# Fitting a minibinder to a Methylosinus plasmid stabilization protein

How can a small helical protein cover exposed hydrocarbon while accommodating the charges around it? This site on a plasmid stabilization protein from Methylosinus combines valines, a leucine and aromatic rings with several arginines. Burying nonpolar surface releases water, but burying a charge without a partner is costly.

Target sequence: MARLVVTKLAEADLAGILAGVASEAGVGTAEKYCARFESFFDRLSVYPESYPTRPSLGSHIRVGVVFPYLVIYRHDAAEDMIGVLRILHGRRDITRDLLRA

Starting binder: MARRRRFGDLSSDEKLRLAALLFELYLLFKEFGGADREDLEATFRIIEDAIVEFLEDHGIDPDELIREIRRAYRNRDIDEYVRLARRVFRDYR

Backbone model:
Amino acid sequence: MARLVVTKLAEADLAGILAGVASEAGVGTAEKYCARFESFFDRLSVYPESYPTRPSLGSHIRVGVVFPYLVIYRHDAAEDMIGVLRILHGRRDITRDLLRA
Amino acid sequence: MARRRRFGDLSSDEKLRLAALLFELYLLFKEFGGADREDLEATFRIIEDAIVEFLEDHGIDPDELIREIRRAYRNRDIDEYVRLARRVFRDYR
Repeated sequence: MARLVVTKLAEADLAGILAGVASEAGVGTAEKYCARFESFFDRLSVYPESYPTRPSLGSHIRVGVVFPYLVIYRHDAAEDMIGVLRILHGRRDITRDLLRA
Repeated sequence: MARRRRFGDLSSDEKLRLAALLFELYLLFKEFGGADREDLEATFRIIEDAIVEFLEDHGIDPDELIREIRRAYRNRDIDEYVRLARRVFRDYR
């Protein structure tokens, strides 16, 4: 299984999402989303290259999904490591500037 | 190799990887009753692209499966999608 690291920026993304969900739909709903992200990270650790690369966003950048959010990550195959870079709403245009890459 | 591969030609690991993508799409179909149409569309395109890329990387022509997936999506028909997904793995059994 690959090691998965969530960057400070992605941590902030996730915290904002969960806080917004808790405010709009309640703590129980926010906990369900938290569990969905954790389950997704577990599956991604087993199959790091499930999603194709997006070269326009940078070397080894891939985009996964936890509906309605996108999980922007990279897989370093040599180190068997996943870096989760951003977690953004699916309608947002993703550009290289958003990724610090 | 000039011949296109079939789903049955995938290794056990490759079949599990495709099954994971098809499961993600199943989860999207479960959102049809309450989710915003534009959110669904954006997410559908991302998962669809992942399935196409997987199939092309493994030598499988994606056209027929993708047309059937798009039809099930347009119809908002989870049962149509489940029947389609079962056909994909029929030869594996």

Every structure and binding verdict here comes from computation rather than experiment. Each round makes substitutions in the binder and compares the result with the parent, the best design so far.

## Along the two binding helices

Problem 1. Binder Leu16, in helix 1, rests on target Tyr47, and Ile46, in helix 2, on target Val65 and Leu70. Does L16V+I46L represent an improvement in predicted binding?

Solution. No, a regression. The variant has no reliable placement on the target. Both substitutions stay hydrophobic but alter branching, so shape may matter, though neither can be blamed individually.

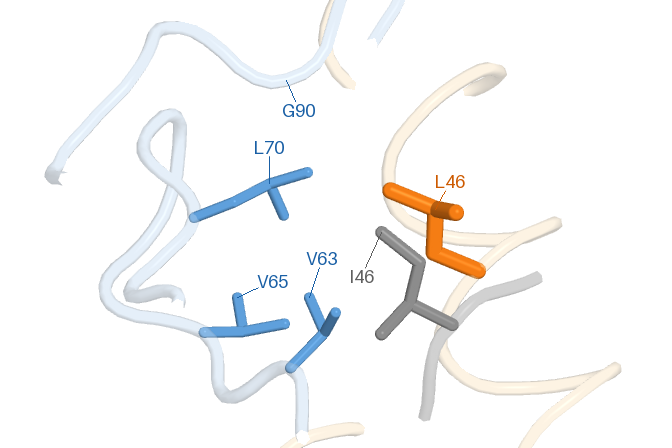
I46L near target Val63, Val65 and Leu70, with the old side chain gray, the new one orange and target residues blue. Each close-up shows one of several predicted models, with close polar atoms joined by dashes; the description keeps to bonds found in a majority of the models.

Problem 2. In helix 1, binder Glu24 forms a salt bridge with target Arg43, and Glu31 lies against target Phe67. Can E24M+E31D out-bind the parent in the model?

Solution. No, it falls short, and its position becomes uncertain. Methionine cannot pair with arginine, and aspartate has less reach than glutamate. Either could be responsible.

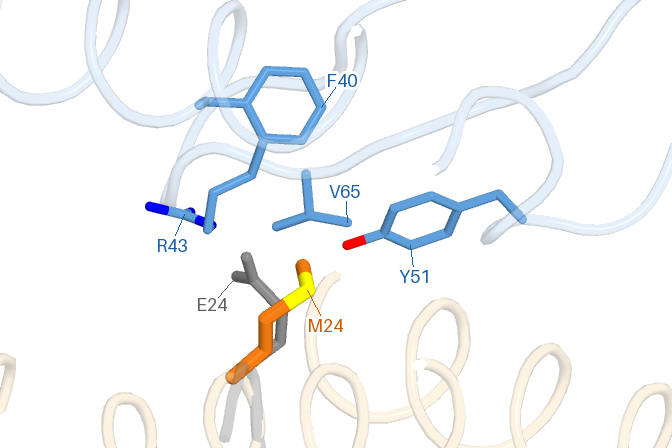
E24M overlaid on the parent's pose, near target Phe40, Arg43 and Val65.

Problem 3. Binder Leu21 grazes target Ser50 and Tyr51, while Leu40, in helix 2, meets target Phe67. In the model, does L21I+L40M tighten or loosen the complex?

Solution. Neither; it is about unchanged. Ile21 brushes only Ser50, Met40 keeps the Phe67 contact, and binder Ile47 gains target Val65. These similar-sized hydrophobes seem tolerated together, but the starting design remains the parent.

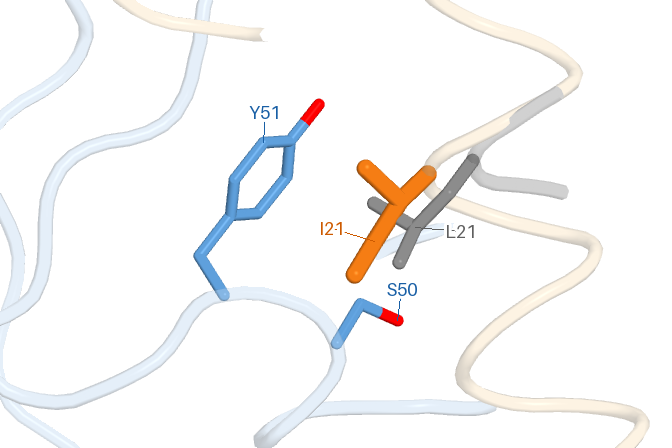
L21I beside target Ser50 and Tyr51.

Problem 4. Binder Ala20, in helix 1, has no steady contact, and Ala42, in helix 2, just reaches target Gly90. Suppose A20P+A42F were present. Would predicted binding be poorer?

Solution. No, far better, and this becomes the parent. Pro20 meets target Tyr47, Phe42 covers target Leu70 and Gly90, and binder Ile47 reaches target Val65. Added nonpolar burial is a plausible cause, although this round cannot divide the credit.

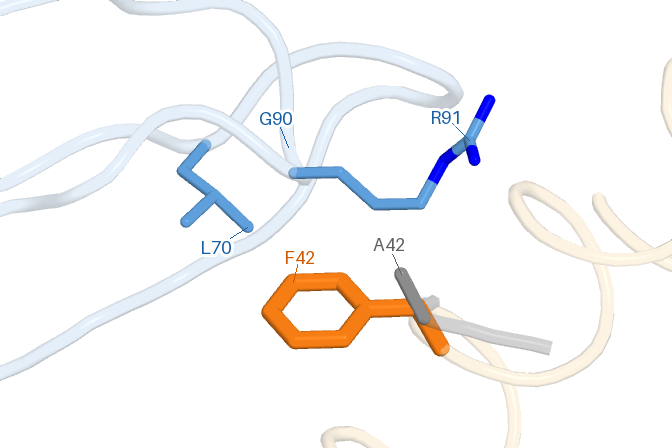
A42F with target Leu70, Gly90 and Arg91.

## Around target Phe67, Leu70 and Arg43

Problem 5. Binder Glu31 now pairs with target Arg36 besides touching Phe67. After E31M, how well is the binder expected to bind?

Solution. Probably less well than before. Met31 still touches Phe67, and binder Ala50 gains target Pro52, but the salt bridge is gone. Nonpolar contact apparently does not repay the lost charge pair.

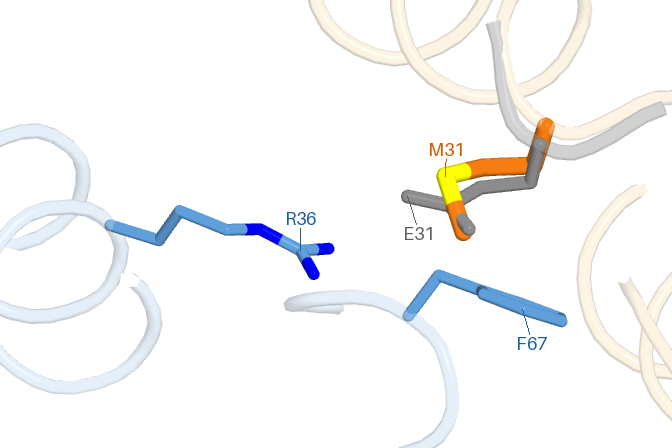
E31M with target Arg36 and Phe67.

Problem 6. Binder Phe42 lies over target Leu70 and Gly90. Is F42A a predicted improvement?

Solution. No, a large regression. Alanine loses Leu70 and only skims Gly90. Because Pro20 stays in place, this isolates the ring's contribution, which probably comes from covering a patch that a methyl group cannot span.

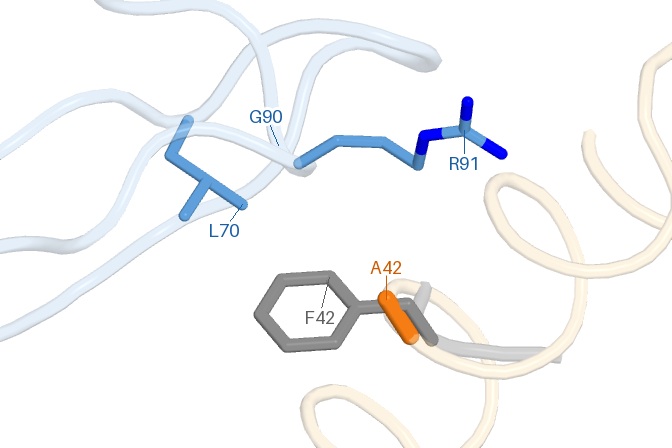
F42A with target Leu70, Gly90 and Arg91.

Problem 7. Binder Glu24 pairs with target Arg43 and leans on target Val65. Can E24G out-bind the parent computationally?

Solution. No, it falls far short, with no dependable binding arrangement. Glycine removes both the charge and the carbon stem, and may also weaken helix 1.

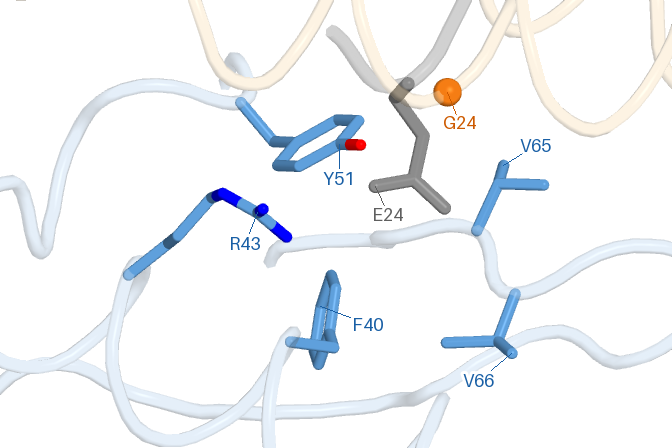
E24G near target Arg43, Val65 and Val66.

Problem 8. Binder Leu28, in helix 1, sits against target Phe67. Does L28T tighten or loosen the modelled complex?

Solution. It loosens it greatly. Thr28 still touches Phe67, so the contacts alone do not explain the loss. Threonine is shorter, more polar and less suited to helices, and may cover the ring poorly.

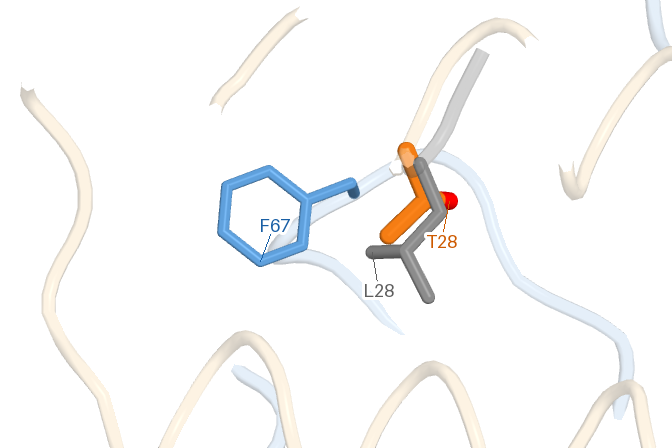
L28T beside target Phe67.

Problem 9. Binder Glu24 contacts target Arg43 and Val65. Suppose E24R were present. Would the binder be a poorer one in the prediction?

Solution. Yes, much poorer, and the model cannot place it with confidence. A positive charge replaces a negative one beside Arg43, probably turning attraction into repulsion.

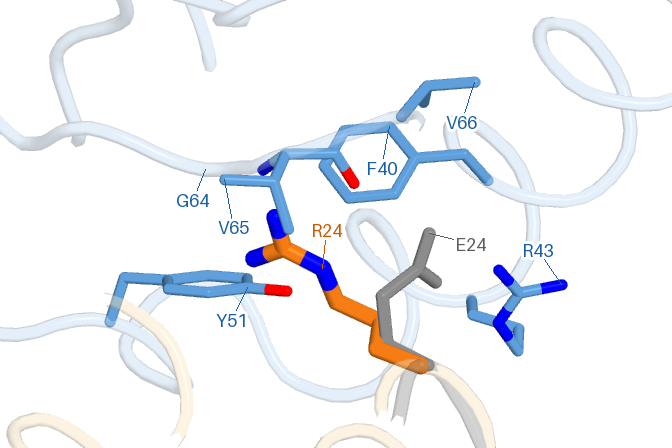
E24R overlaid on the parent's pose, near target Arg43, Val65 and Val66.

## The target's Pro52 loop and central surface

Problem 10. Binder Glu53, toward the end of helix 2, touches target Pro52. After E53R, how well does the modelled binder bind?

Solution. Probably better than before, and it becomes the parent. Arg53 keeps Pro52 and donates a hydrogen bond to the backbone of target Thr53, while binder Asp49 gains a salt bridge with target Arg54. These gains seem to outweigh bringing Arg53 near that same positive Arg54.

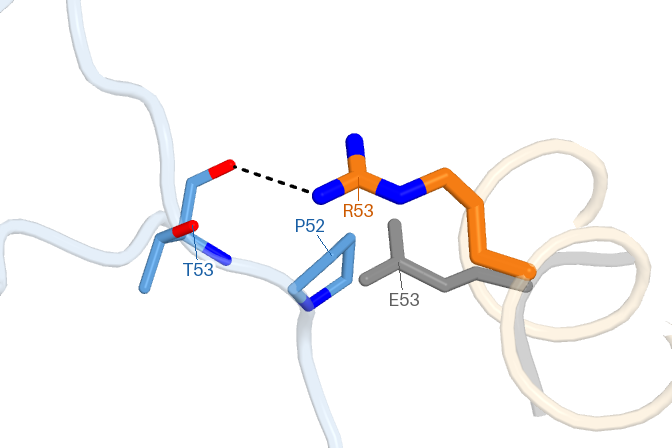
E53R with target Pro52 and Thr53.

Problem 11. Binder Leu40 rests on target Phe67. Does L40F improve predicted binding?

Solution. No, it is a regression. Phe40 meets the same ring and gains no other partner. The contacts give no clear reason, though a larger, rigid side chain might crowd this spot.

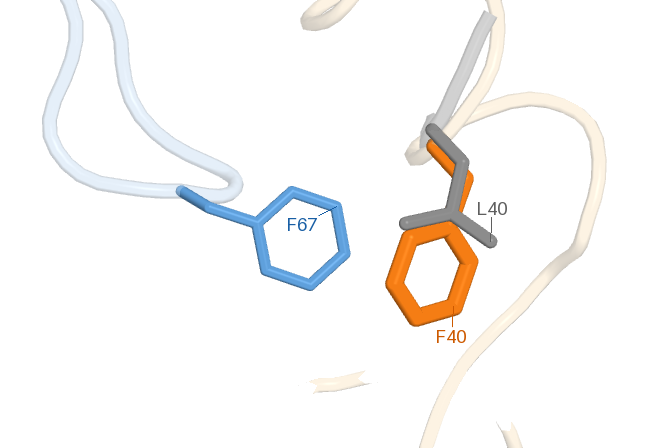
L40F beside target Phe67.

Problem 12. Binder Leu16 now only brushes target Tyr47, and Glu24 pairs with target Arg43. Can L16I+E24H out-bind the parent in the model?

Solution. No, it falls short. Ile16 grazes Arg43, while His24 contacts target Val66 and Phe67 and hydrogen-bonds to the latter's backbone. The interface rearranges: binder Phe23 moves from target Arg43 to Arg36, and binder Glu31 loses Arg36. Lost salt bridges may outweigh the new contacts, but the substitutions are not separated.

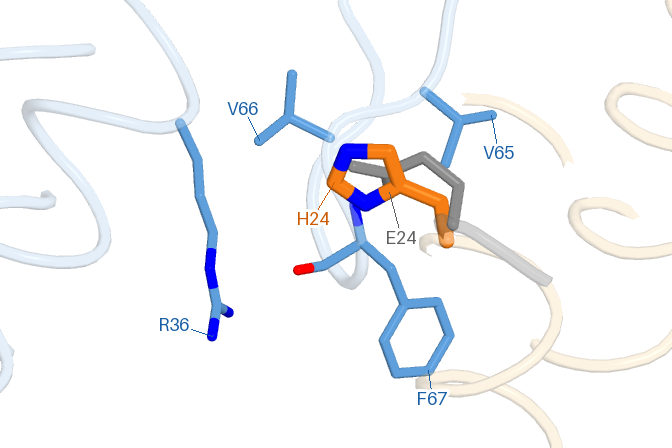
E24H with target Arg36, Val66 and Phe67, the parent overlaid on the variant's pose.

Problem 13. Binder Leu40 touches target Phe67, and Arg53 contacts target Pro52 and the Thr53 backbone. Does L40F+R53E tighten or loosen the modelled complex?

Solution. It loosens it greatly. Phe67 and Pro52 stay in contact, but the backbone hydrogen bond and binder Asp49's bridge to target Arg54 disappear. L40F alone costs less, which supports a contribution from Arg53.

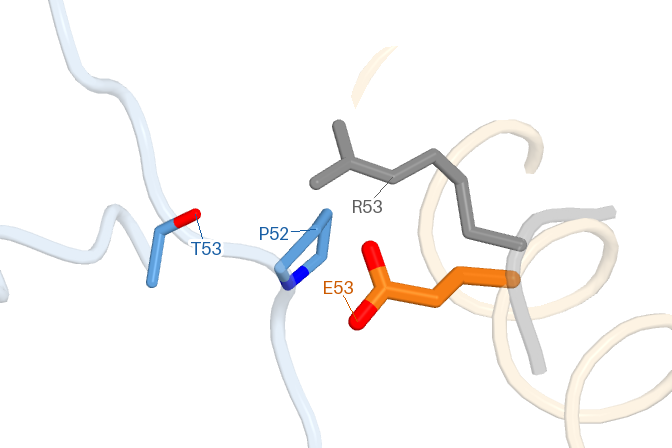
R53E with target Pro52 and Thr53.

## Helix 1 and its neighbors

Problem 14. In the parent carrying Arg53, binder Glu24 still pairs with target Arg43. Suppose E24R were present here. Would predicted binding be poorer?

Solution. Yes, far poorer, again without a trustworthy placement. The gain at the helix 2 edge does not rescue what is probably the same charge conflict.

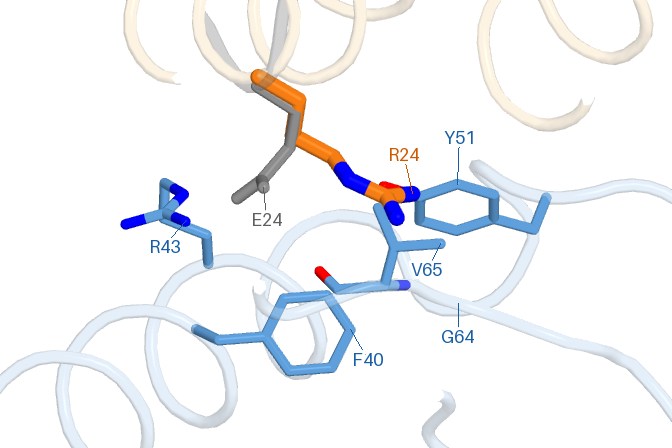
E24R overlaid on the parent's pose, near target Arg43, Tyr51 and Val65.

Problem 15. Binder Glu24 bridges to target Arg43, and Ala35, in the loop between the helices, touches target Phe67. After E24S+A35I, how well is the binder expected to bind?

Solution. Probably much less well, and its location is uncertain. Losing the acid fits the earlier results at position 24, so this says little about Ile35.

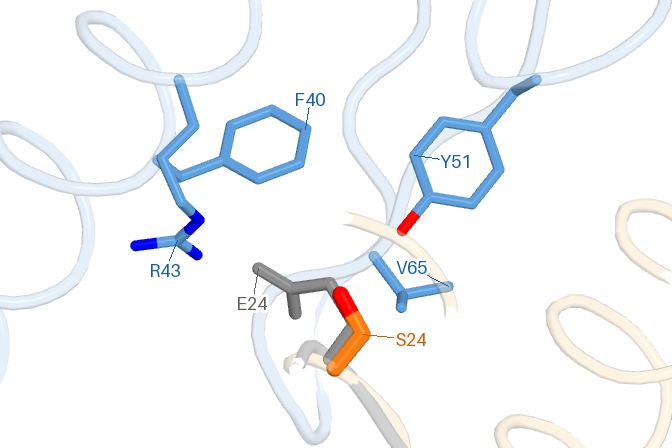
E24S overlaid on the parent's pose, near target Phe40, Arg43 and Val65.

Problem 16. Binder Leu27, in helix 1, makes glancing contact with target Arg43. Is L27Y a predicted improvement?

Solution. No, a large regression. Tyr27 lies against target Arg36 and binder Glu24 gains a hydrogen bond to the target Phe67 backbone, but binder Glu31 loses its bridge to Arg36. The bulky ring may disturb that arginine's pairing.

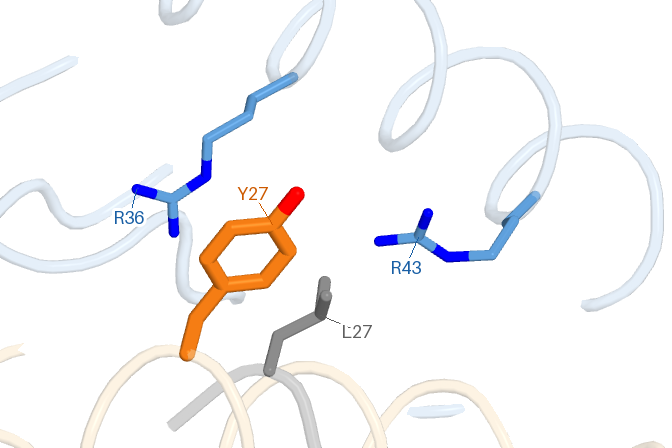
L27Y with target Arg36 and Arg43.

Problem 17. Binder Leu21 now rests on target Ser50 and Tyr51, and Ala50, in helix 2, on target Tyr51 and Pro52. Can L21N+A50E out-bind the parent computationally?

Solution. No, it falls far short and finds no convincing placement. Both substitutions put polar groups where hydrocarbon meets Tyr51, and glutamate adds bulk. Either or both may be at fault.

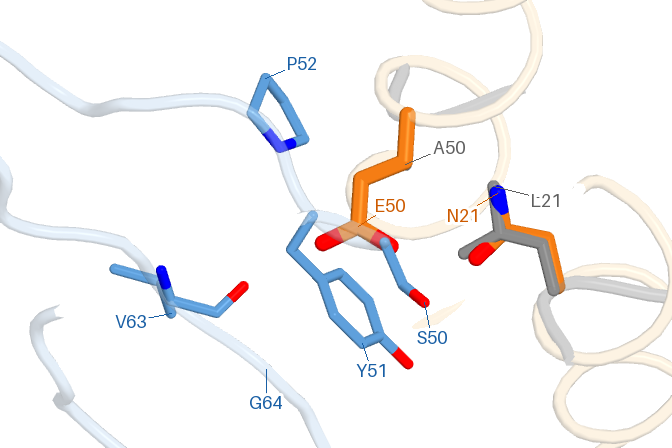
L21N+A50E overlaid on the parent's pose, near target Ser50, Tyr51 and Pro52.

Problem 18. Binder Leu40 lies against target Phe67. In the model, does L40H tighten or loosen the complex?

Solution. It tightens it, giving a new parent, although His40 has no steady target contact. Binder Arg17 gains a hydrogen bond to target Tyr47, Pro20 meets target Arg43, and Glu24 meets target Val66. Meanwhile binder Phe23 and Glu24 lose Arg43, and Glu31 loses its bridge to target Arg36. The benefit may come indirectly from the binder settling differently; the contacts do not show why.

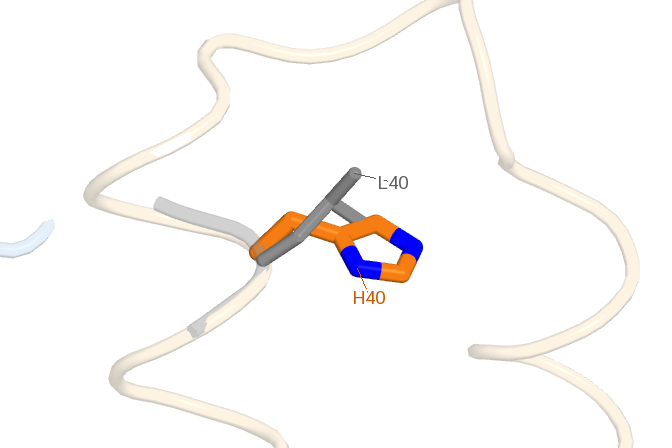
L40H with the parent overlaid on the variant's pose and no target residue close enough to draw.

Problem 19. Binder Phe23, in helix 1, only skims target Arg36. Suppose F23H were present. Would predicted binding be poorer?

Solution. No, about as good as before. His23 has no lasting target contact, suggesting that this position contributes little in the present arrangement. The parent is kept.

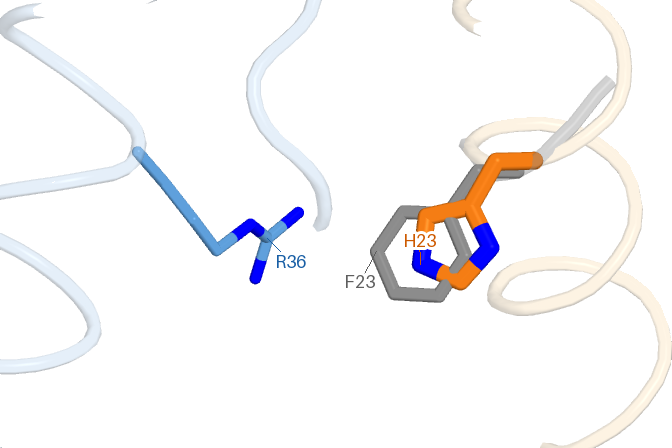
F23H near target Arg36.

## The whole interface

The best design carries A20P+L40H+A42F+E53R. It is predicted to bind far better than the start, with a confidently modelled interface.

Final binder: MARRRRFGDLSSDEKLRLAPLLFELYLLFKEFGGADREDHEFTFRIIEDAIVRFLEDHGIDPDELIREIRRAYRNRDIDEYVRLARRVFRDYR

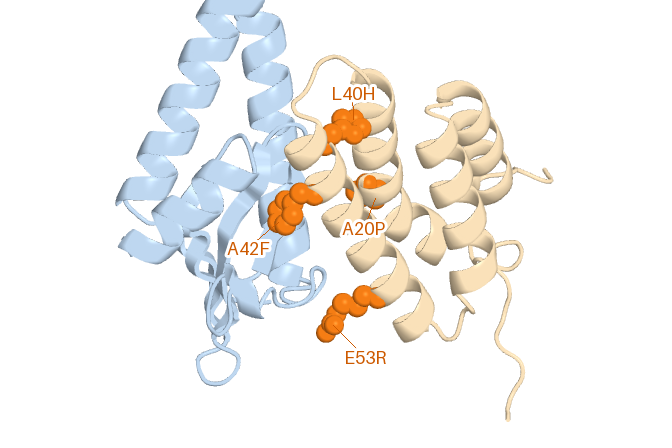
The final complex, with the target pale blue, the binder pale orange and side chains that differ from the start as orange spheres.

The predictions favor a nonpolar center. Binder Phe42 supplies a large ring against target Leu70, Arg91 and Ile94, and Leu28 covers target Phe67 alongside Leu27. Binder Thr43, Ile46 and Ile47 gather around target Val65, while Leu21 and Ala50 meet target Tyr51. Changes to Leu21, Ile46 and Ala50 come only in pairs, so their individual needs are less certain, as is the value of Pro20.

Around that center, the predictions favor well-placed charges. Every variant replacing binder Glu24 fares worse, and in the final model it pairs with target Arg36 and hydrogen-bonds to the Phe67 backbone. Glutamate also beats methionine at binder position 31. Binder Asp36 and Asp49 pair with target Arg92 and Arg54, while binder Arg53, now bridging to target Glu49, shows that a positive charge can suit the edge. At binder position 40, histidine is preferred, apparently without direct contact.

The predictions argue against removing or reversing the charge at binder position 24, shrinking Phe42, putting threonine at 28, enlarging 27 to tyrosine or 40 to phenylalanine, and making 21 and 50 polar together.